A binder for the type II toxin-antitoxin RelE/ParE family toxin of Alphaproteobacteria faces a surface of mixed chemistry. Leucines and a methionine lie among charged and amide side chains, on helices that run beside a strand, so a partner has to cover nonpolar surface while accommodating the polar groups around it. All structures and binding outcomes described here are computed predictions, and none has been measured.

The target sequence is: MKRTVRLTQTARRDLLRLEDFLAEKSPEAANRAMNALSGALLSLGEHAERGRPAQEPGLRQINVPFGNSGYVIRYRIGPSAVVVTRVKHARER

The starting minibinder, 67 residues long, is: SEAYEKAIKTVMEKRKAADELAKKGDGKIKMAAYTKLAPLFRQLTYILAKGPKKEAGEDEEDEDEEQ

Co-folded model of the target and the binder:
Amino acid sequence: MKRTVRLTQTARRDLLRLEDFLAEKSPEAANRAMNALSGALLSLGEHAERGRPAQEPGLRQINVPFGNSGYVIRYRIGPSAVVVTRVKHARER
Amino acid sequence: SEAYEKAIKTVMEKRKAADELAKKGDGKIKMAAYTKLAPLFRQLTYILAKGPKKEAGEDEEDEDEEQ
Repeated sequence: MKRTVRLTQTARRDLLRLEDFLAEKSPEAANRAMNALSGALLSLGEHAERGRPAQEPGLRQINVPFGNSGYVIRYRIGPSAVVVTRVKHARER
Repeated sequence: SEAYEKAIKTVMEKRKAADELAKKGDGKIKMAAYTKLAPLFRQLTYILAKGPKKEAGEDEEDEDEEQ
């Protein structure tokens, strides 16, 4: 039931971009957001099936609340791993 | 892999400790703690993007290479 959690390069770039954006305004806010995202990412190792289907076929997503909005983690459940493919701000289309 | 999971656990423990200092510290100690947290997050993302290395020639898709 437990799977490893991995990121694509695109998902890593997403996370770094999100961190940089917040840190420019508030290192404290960036830290709290990255704590929330880290916890949610790692939770997918045991709870990947809790996500709902994403628009892309074969992908799932979960919401990570933060402040007035939050983030969306999009991922695929593979044979031995959960692969996170994108992380977006919840208001992004 | 056991080494992969241990690396993740170690970084998360370091982040938790620094986060506790940030919550309890005054301005200077609080800012020093926040300075440690960003590099630890980047290290976590690096570990997760690199993935487990052992016997990586299996059926998995290789989408996490530098491209």

On the binder's first helix, Y4 hydrogen-bonds to the backbone of target V5, I8 and M12 cover target L42, and R15 and D19 hydrogen-bond to target N31 and N35. The second helix runs from Y34, at target E28, through F41 and T45 to L48, which shares a backbone hydrogen bond with target L7. A loop and an acidic tail follow. Each round makes swaps in the template, the best binder so far, which is initially this one.

The first round combines L37F/L48Y/D64F, which on this prediction would make binding weaker. Position 37 still meets target N31, and position 64 stays peripheral. Y48 keeps the backbone bond and extends to target V5 and L41, but binder I8 leaves target L42. The larger ring may gain its contacts at a neighbor's expense.

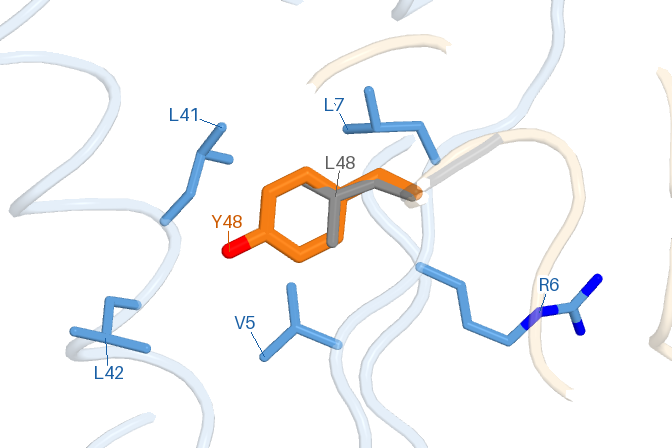
L48Y is shown with target V5, L7, L41 and L42, with the old side chain gray, the new one orange and target residues blue. In every panel, a dashed line is a polar contact in that particular model; the text goes by what most predictions agree on, which may be fewer bonds.

Under F41R/L44H/L48M, predicted binding is severely impaired. In the template, F41 lies against target L15, E19 and M34, while L44 grazes target S38. The variant cannot be placed reliably, so its contacts are unknown, though a charge beside leucine and methionine is a plausible liability.

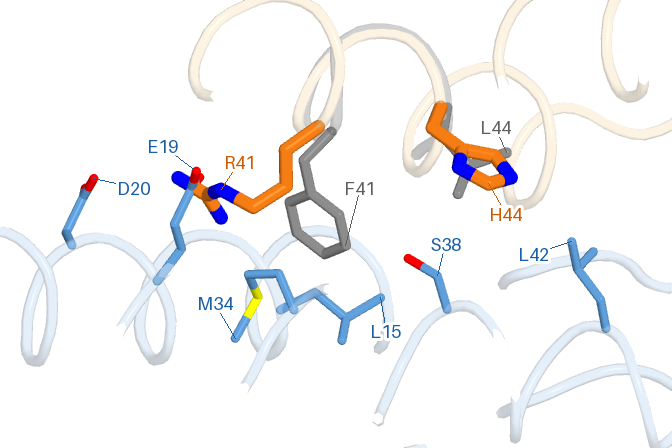
F41R/L44H is overlaid on the template's pose, near target L15, E19, M34 and S38.

The T45K/D64E variant seems, by computation, to bind less strongly than the template. T45 hydrogen-bonds to target R12, whereas K45 leaves it for target L16 and a salt bridge with target E19. Binder F41 also loses target L15, and the tail remains marginal. The new ion pair apparently does not repay the rearrangement.

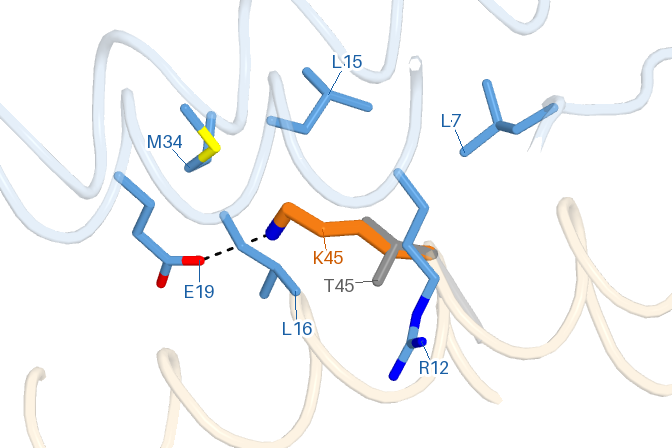
T45K is shown with target R12, L15, L16 and E19.

The binder is next altered by E5R/I8L/D64A, and its predicted grip loosens. Positions 5 and 64 give up only glancing contacts, but L8 fails to keep isoleucine's hold on target L42. Since the two side chains are isomers, shape may matter here, although the swap is not tested alone.

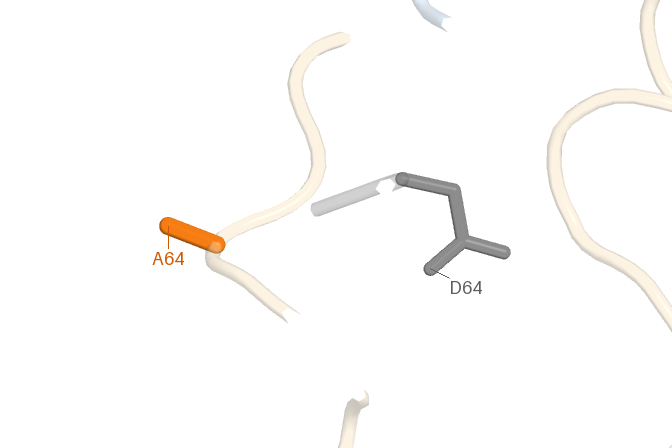
D64A is shown with the template overlaid on the variant's pose.

Against the target, A38M/T45L/A49Q is modelled to perform on par with the template. M38 reaches target E19, L45 adds target L7 and L16 while forfeiting the hydrogen bond to target R12, and Q49 adds target L7 and Q9. Broader contact brings no net advantage, and the template stays.

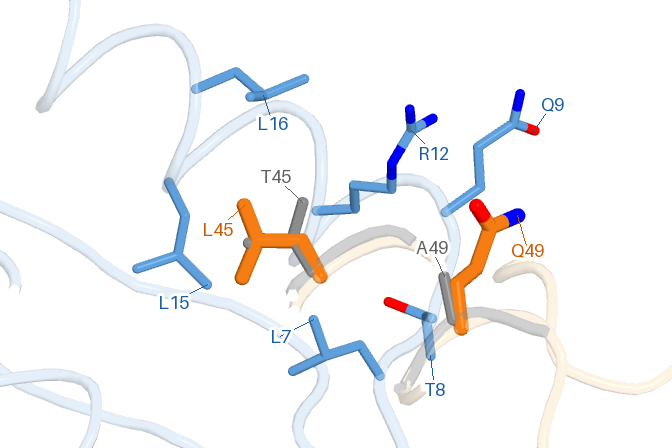
T45L/A49Q is shown with target L7, Q9, R12, L15 and L16.

For Y34L/A49I/E65L, computed binding is about equal to the template's. L34 loses tyrosine's hydrogen bond to target E28, which now pairs with binder K30. I49 extends to target R6, L7 and Q9, and position 65 stays clear of the target. Gains and losses may cancel.

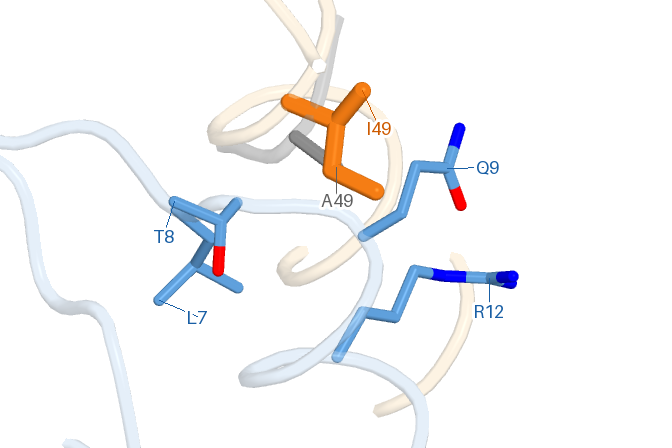
A49I is shown with target L7, T8, Q9 and R12.

A38H/F41I/T45V would, on this prediction, weaken binding. H38 gains a hydrogen bond to target E19, and V45 exchanges its hydrogen bond for contact with target L16. I41, however, no longer reaches target L15. The missing ring is a reasonable suspect, though the other swaps may contribute.

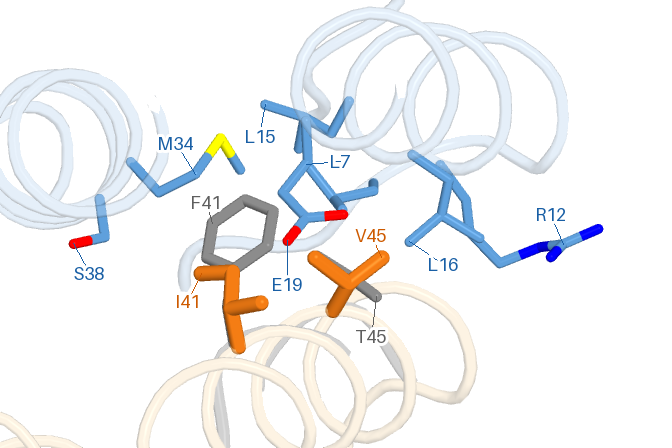
F41I/T45V is shown with target R12, L15, L16, E19 and M34.

With Y34F/A38P/L48A, modelled binding is greatly impaired, and no dependable pose emerges. F34 lacks the hydroxyl suited to target E28, A48 has little side chain to offer target L7, and proline interrupts backbone hydrogen bonding within a helix. Any of these could be responsible.

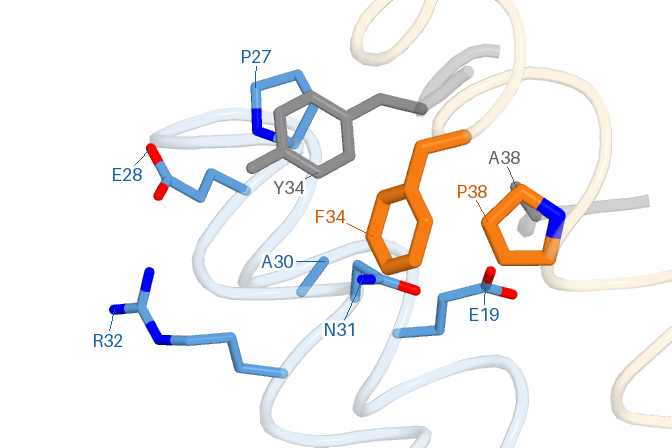
Y34F/A38P is overlaid on the template's pose, near target E19, P27, E28 and N31.

The F41V/L48A variant appears in the prediction to bind far less strongly than the template. Its placement is uncertain. Both swaps shrink hydrophobic side chains, which had covered target L15 and M34 at one position and target L7 at the other, suggesting that nonpolar character is insufficient without the volume to reach.

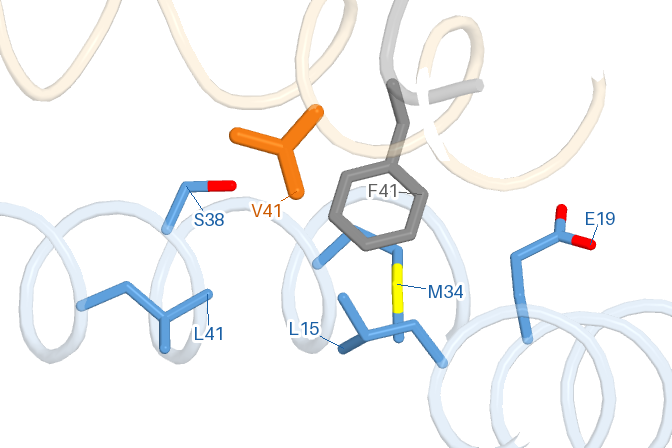
F41V is shown with target L15, E19 and M34.

The swaps R42F/E65D leave the computed grip as it was. F42 retains arginine's contact with target L16 and also leans on target E19, while position 65 remains unengaged. A ring can apparently stand in for arginine's aliphatic stem.

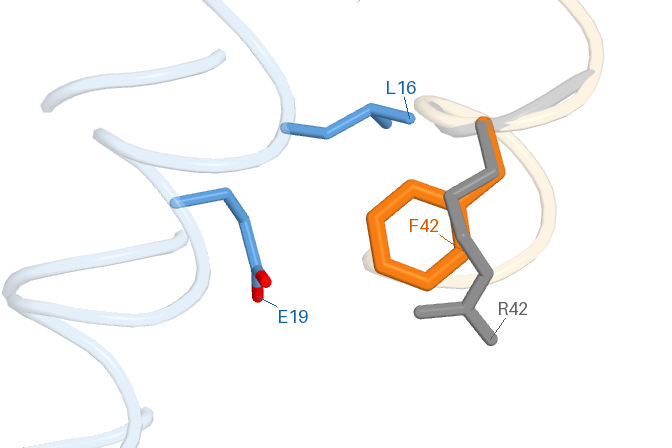
R42F is shown with target L16 and E19.

F41I/A49I is predicted to perform far worse than the template, with no trustworthy pose. A49I was tolerated in other company, whereas F41I has already accompanied a loss. Suspicion falls on removing the ring from target L15 and M34, although the swaps may compound each other.

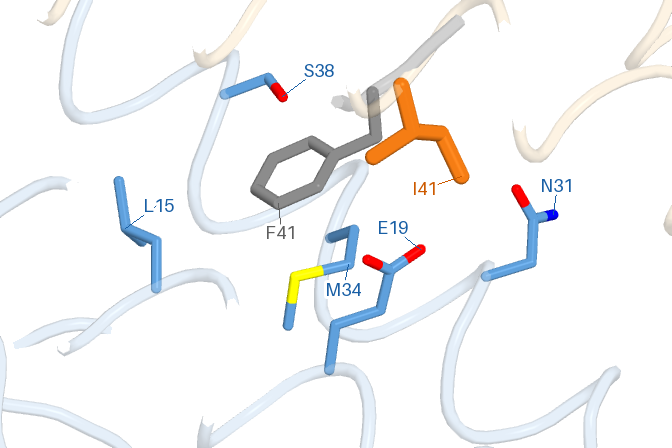
F41I is overlaid on the template's pose, near target L15, E19 and M34.

Next comes D19N/T45V, whose predicted binding is stronger than the template's. N19 keeps the hydrogen bonds to target N31 and N35 without aspartate's charge. Valine replaces threonine's hydroxyl with a methyl, giving up the hydrogen bond to target R12 while touching target L7, R12, L15 and L16. Binder R42 also gains a salt bridge to target E19. A nonpolar group plausibly suits these leucines, but V45 also appeared in a weaker variant, alongside F41I, and neither swap can claim sole credit. Both enter the new template.

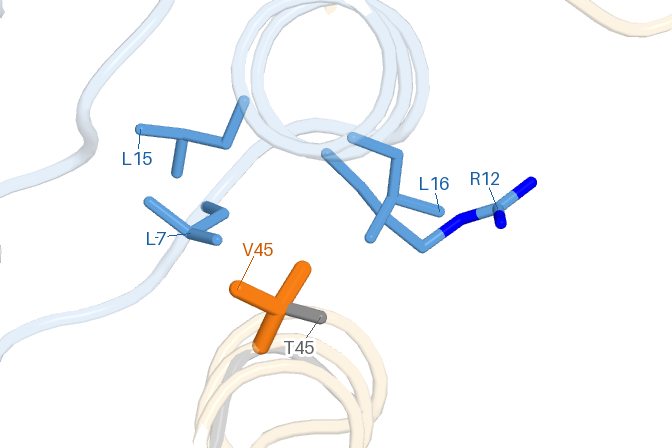
T45V is shown with target L7, R12, L15 and L16.

On this template, L48F/E60A is expected to make binding weaker. Position 60 has no lasting contact in either form. F48 spreads onto target V5, L41 and L42, while binder I8 loses target L42 and binder R15 loses its bond to target N31. The resemblance to L48Y suggests that an aromatic ring here crowds the first helix.

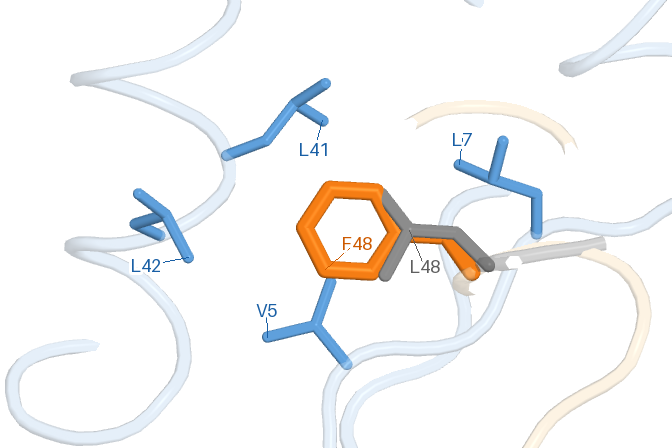
L48F is shown with target V5, L7, L41 and L42.

Under G51E/E61L/E63Q, computed binding is impaired. Position 51 still only brushes target R6, position 61 loses faint contact with target R76 and V83, and position 63 stays free. These small changes do not explain the result.

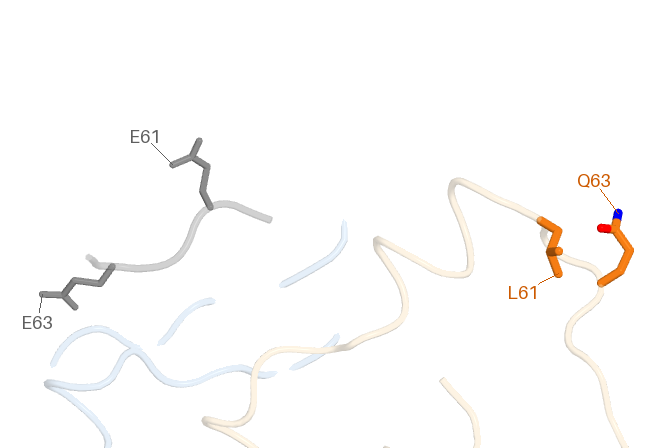
E61L/E63Q is shown with the template overlaid on the variant's pose.

The R42K/E60L variant seems, as modelled, to bind about as strongly as the template. K42 preserves the contact with target L16 and the salt bridge to target E19, adding another to target D20, while L60 merely skims target R6. Either long cation appears to suit this acidic edge.

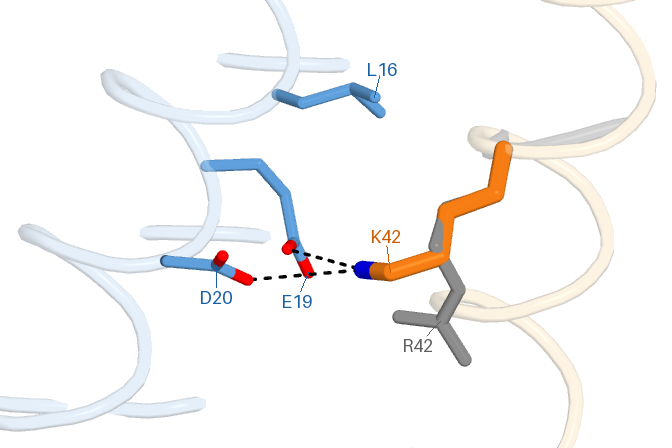
R42K is shown with target L16, E19 and D20.

The binder's loop is altered by G51Q/P52E, and the predicted grip slackens. Q51 takes over proline's contact with target R6, and E52 moves to target L7 and T8. The pose shifts, and binder R15 loses its bond to target N31. Glycine and proline, with their unusual backbone preferences, may set the turn out of the helix.

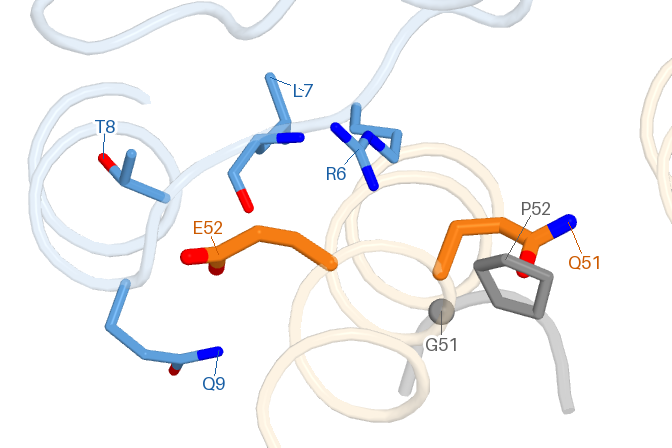
G51Q/P52E is shown near target R6, L7 and T8, with the template overlaid on the variant's pose.

A49Q/E63D performs, by prediction, on par with the template. Q49 again adds target L7 and Q9 to alanine's contact with target R12, and position 63 stays off the surface. Position 49 seems to have room for a longer side chain without rewarding it.

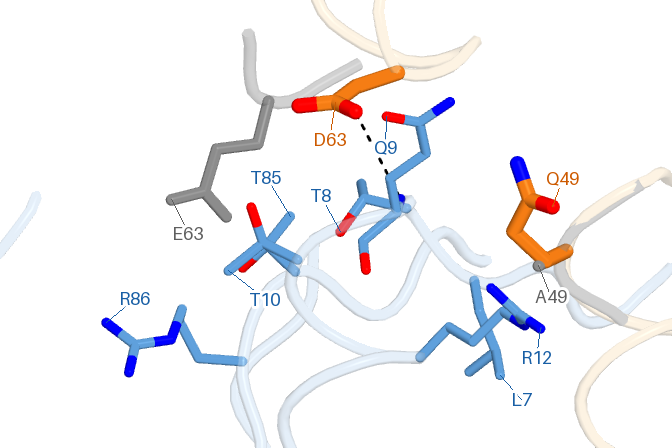
A49Q/E63D is shown with target L7, Q9, R12, T85 and R86.

For R15M/F41Y, modelled binding is weaker than the template's. M15 cannot reproduce arginine's hydrogen bonds to target N31 and N35. Y41 keeps the ring's contacts and adds a hydrogen bond to the backbone of target L15. The lost polar links are the more visible cause, though burying a hydroxyl may also carry a cost.

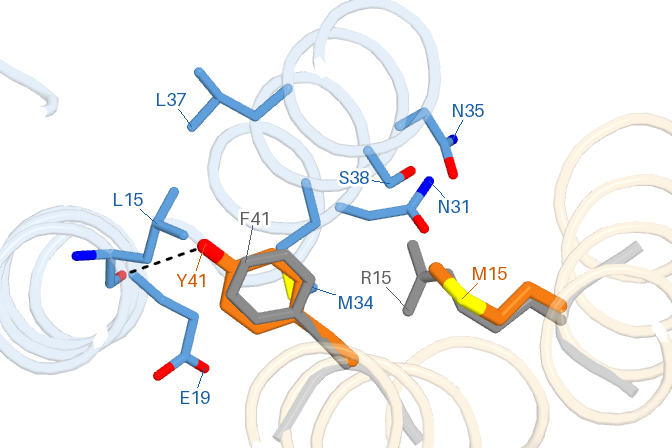
R15M/F41Y is shown with target L15, E19, N31, M34 and N35.

K24T/P39K/Q43R would, on this prediction, make binding stronger, and the swaps are carried forward. None of these positions holds the target before or after, so contacts offer no explanation. Removing proline from the second helix may steady the scaffold that presents F41 and V45, but that swap is not isolated.

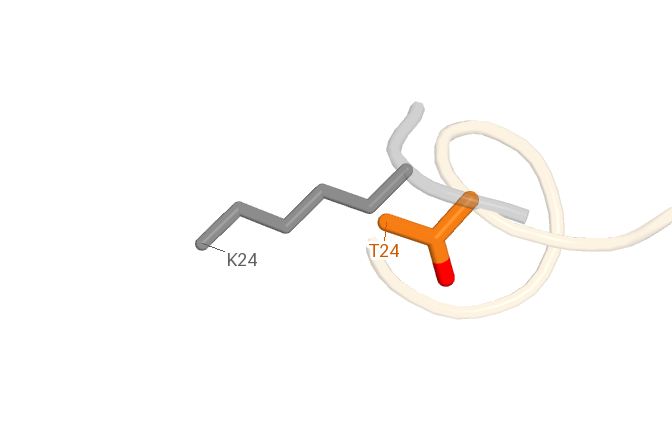
K24T is shown on the binder's first helix.

The best design overall carries D19N/K24T/P39K/Q43R/T45V. It is predicted to bind far better than the start, and its interface is modelled with confidence.

Its sequence is: SEAYEKAIKTVMEKRKAANELAKTGDGKIKMAAYTKLAKLFRRLVYILAKGPKKEAGEDEEDEDEEQ

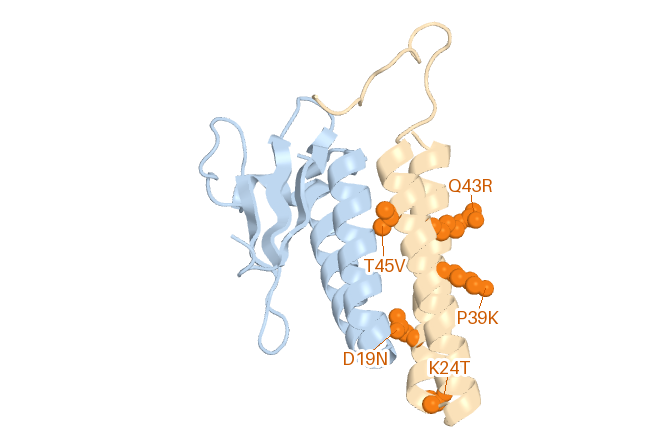
The final complex is shown with the target pale blue, the binder pale orange and the side chains that differ from the start as orange spheres.

The predictions favor a closely fitted nonpolar core on the binder: phenylalanine at 41 against target L15, E19 and M34, a compact valine at 45 against target L7, R12 and L15, and leucine at 48, with its backbone bonded to target L7. Binder I8 and M12 extend that core over target L42. Around it, they favor polar partners, with Y4 at the backbone of target V5, and R15 and N19 at target N31 and N35. Binder position 42 can pair a cation with target E19 and D20 but also accepts phenylalanine, and position 49 needs no more than alanine.

Because the swaps come in groups, the cautions are inferences. The predictions disfavor a smaller or charged residue at binder position 41, alanine or an aromatic ring at 48, lysine at 45, loss of the hydrogen bonds at 15, and replacement of the glycine and proline in the loop. They lean toward a second helix free of proline, and toward side chains that fit without displacing their neighbors.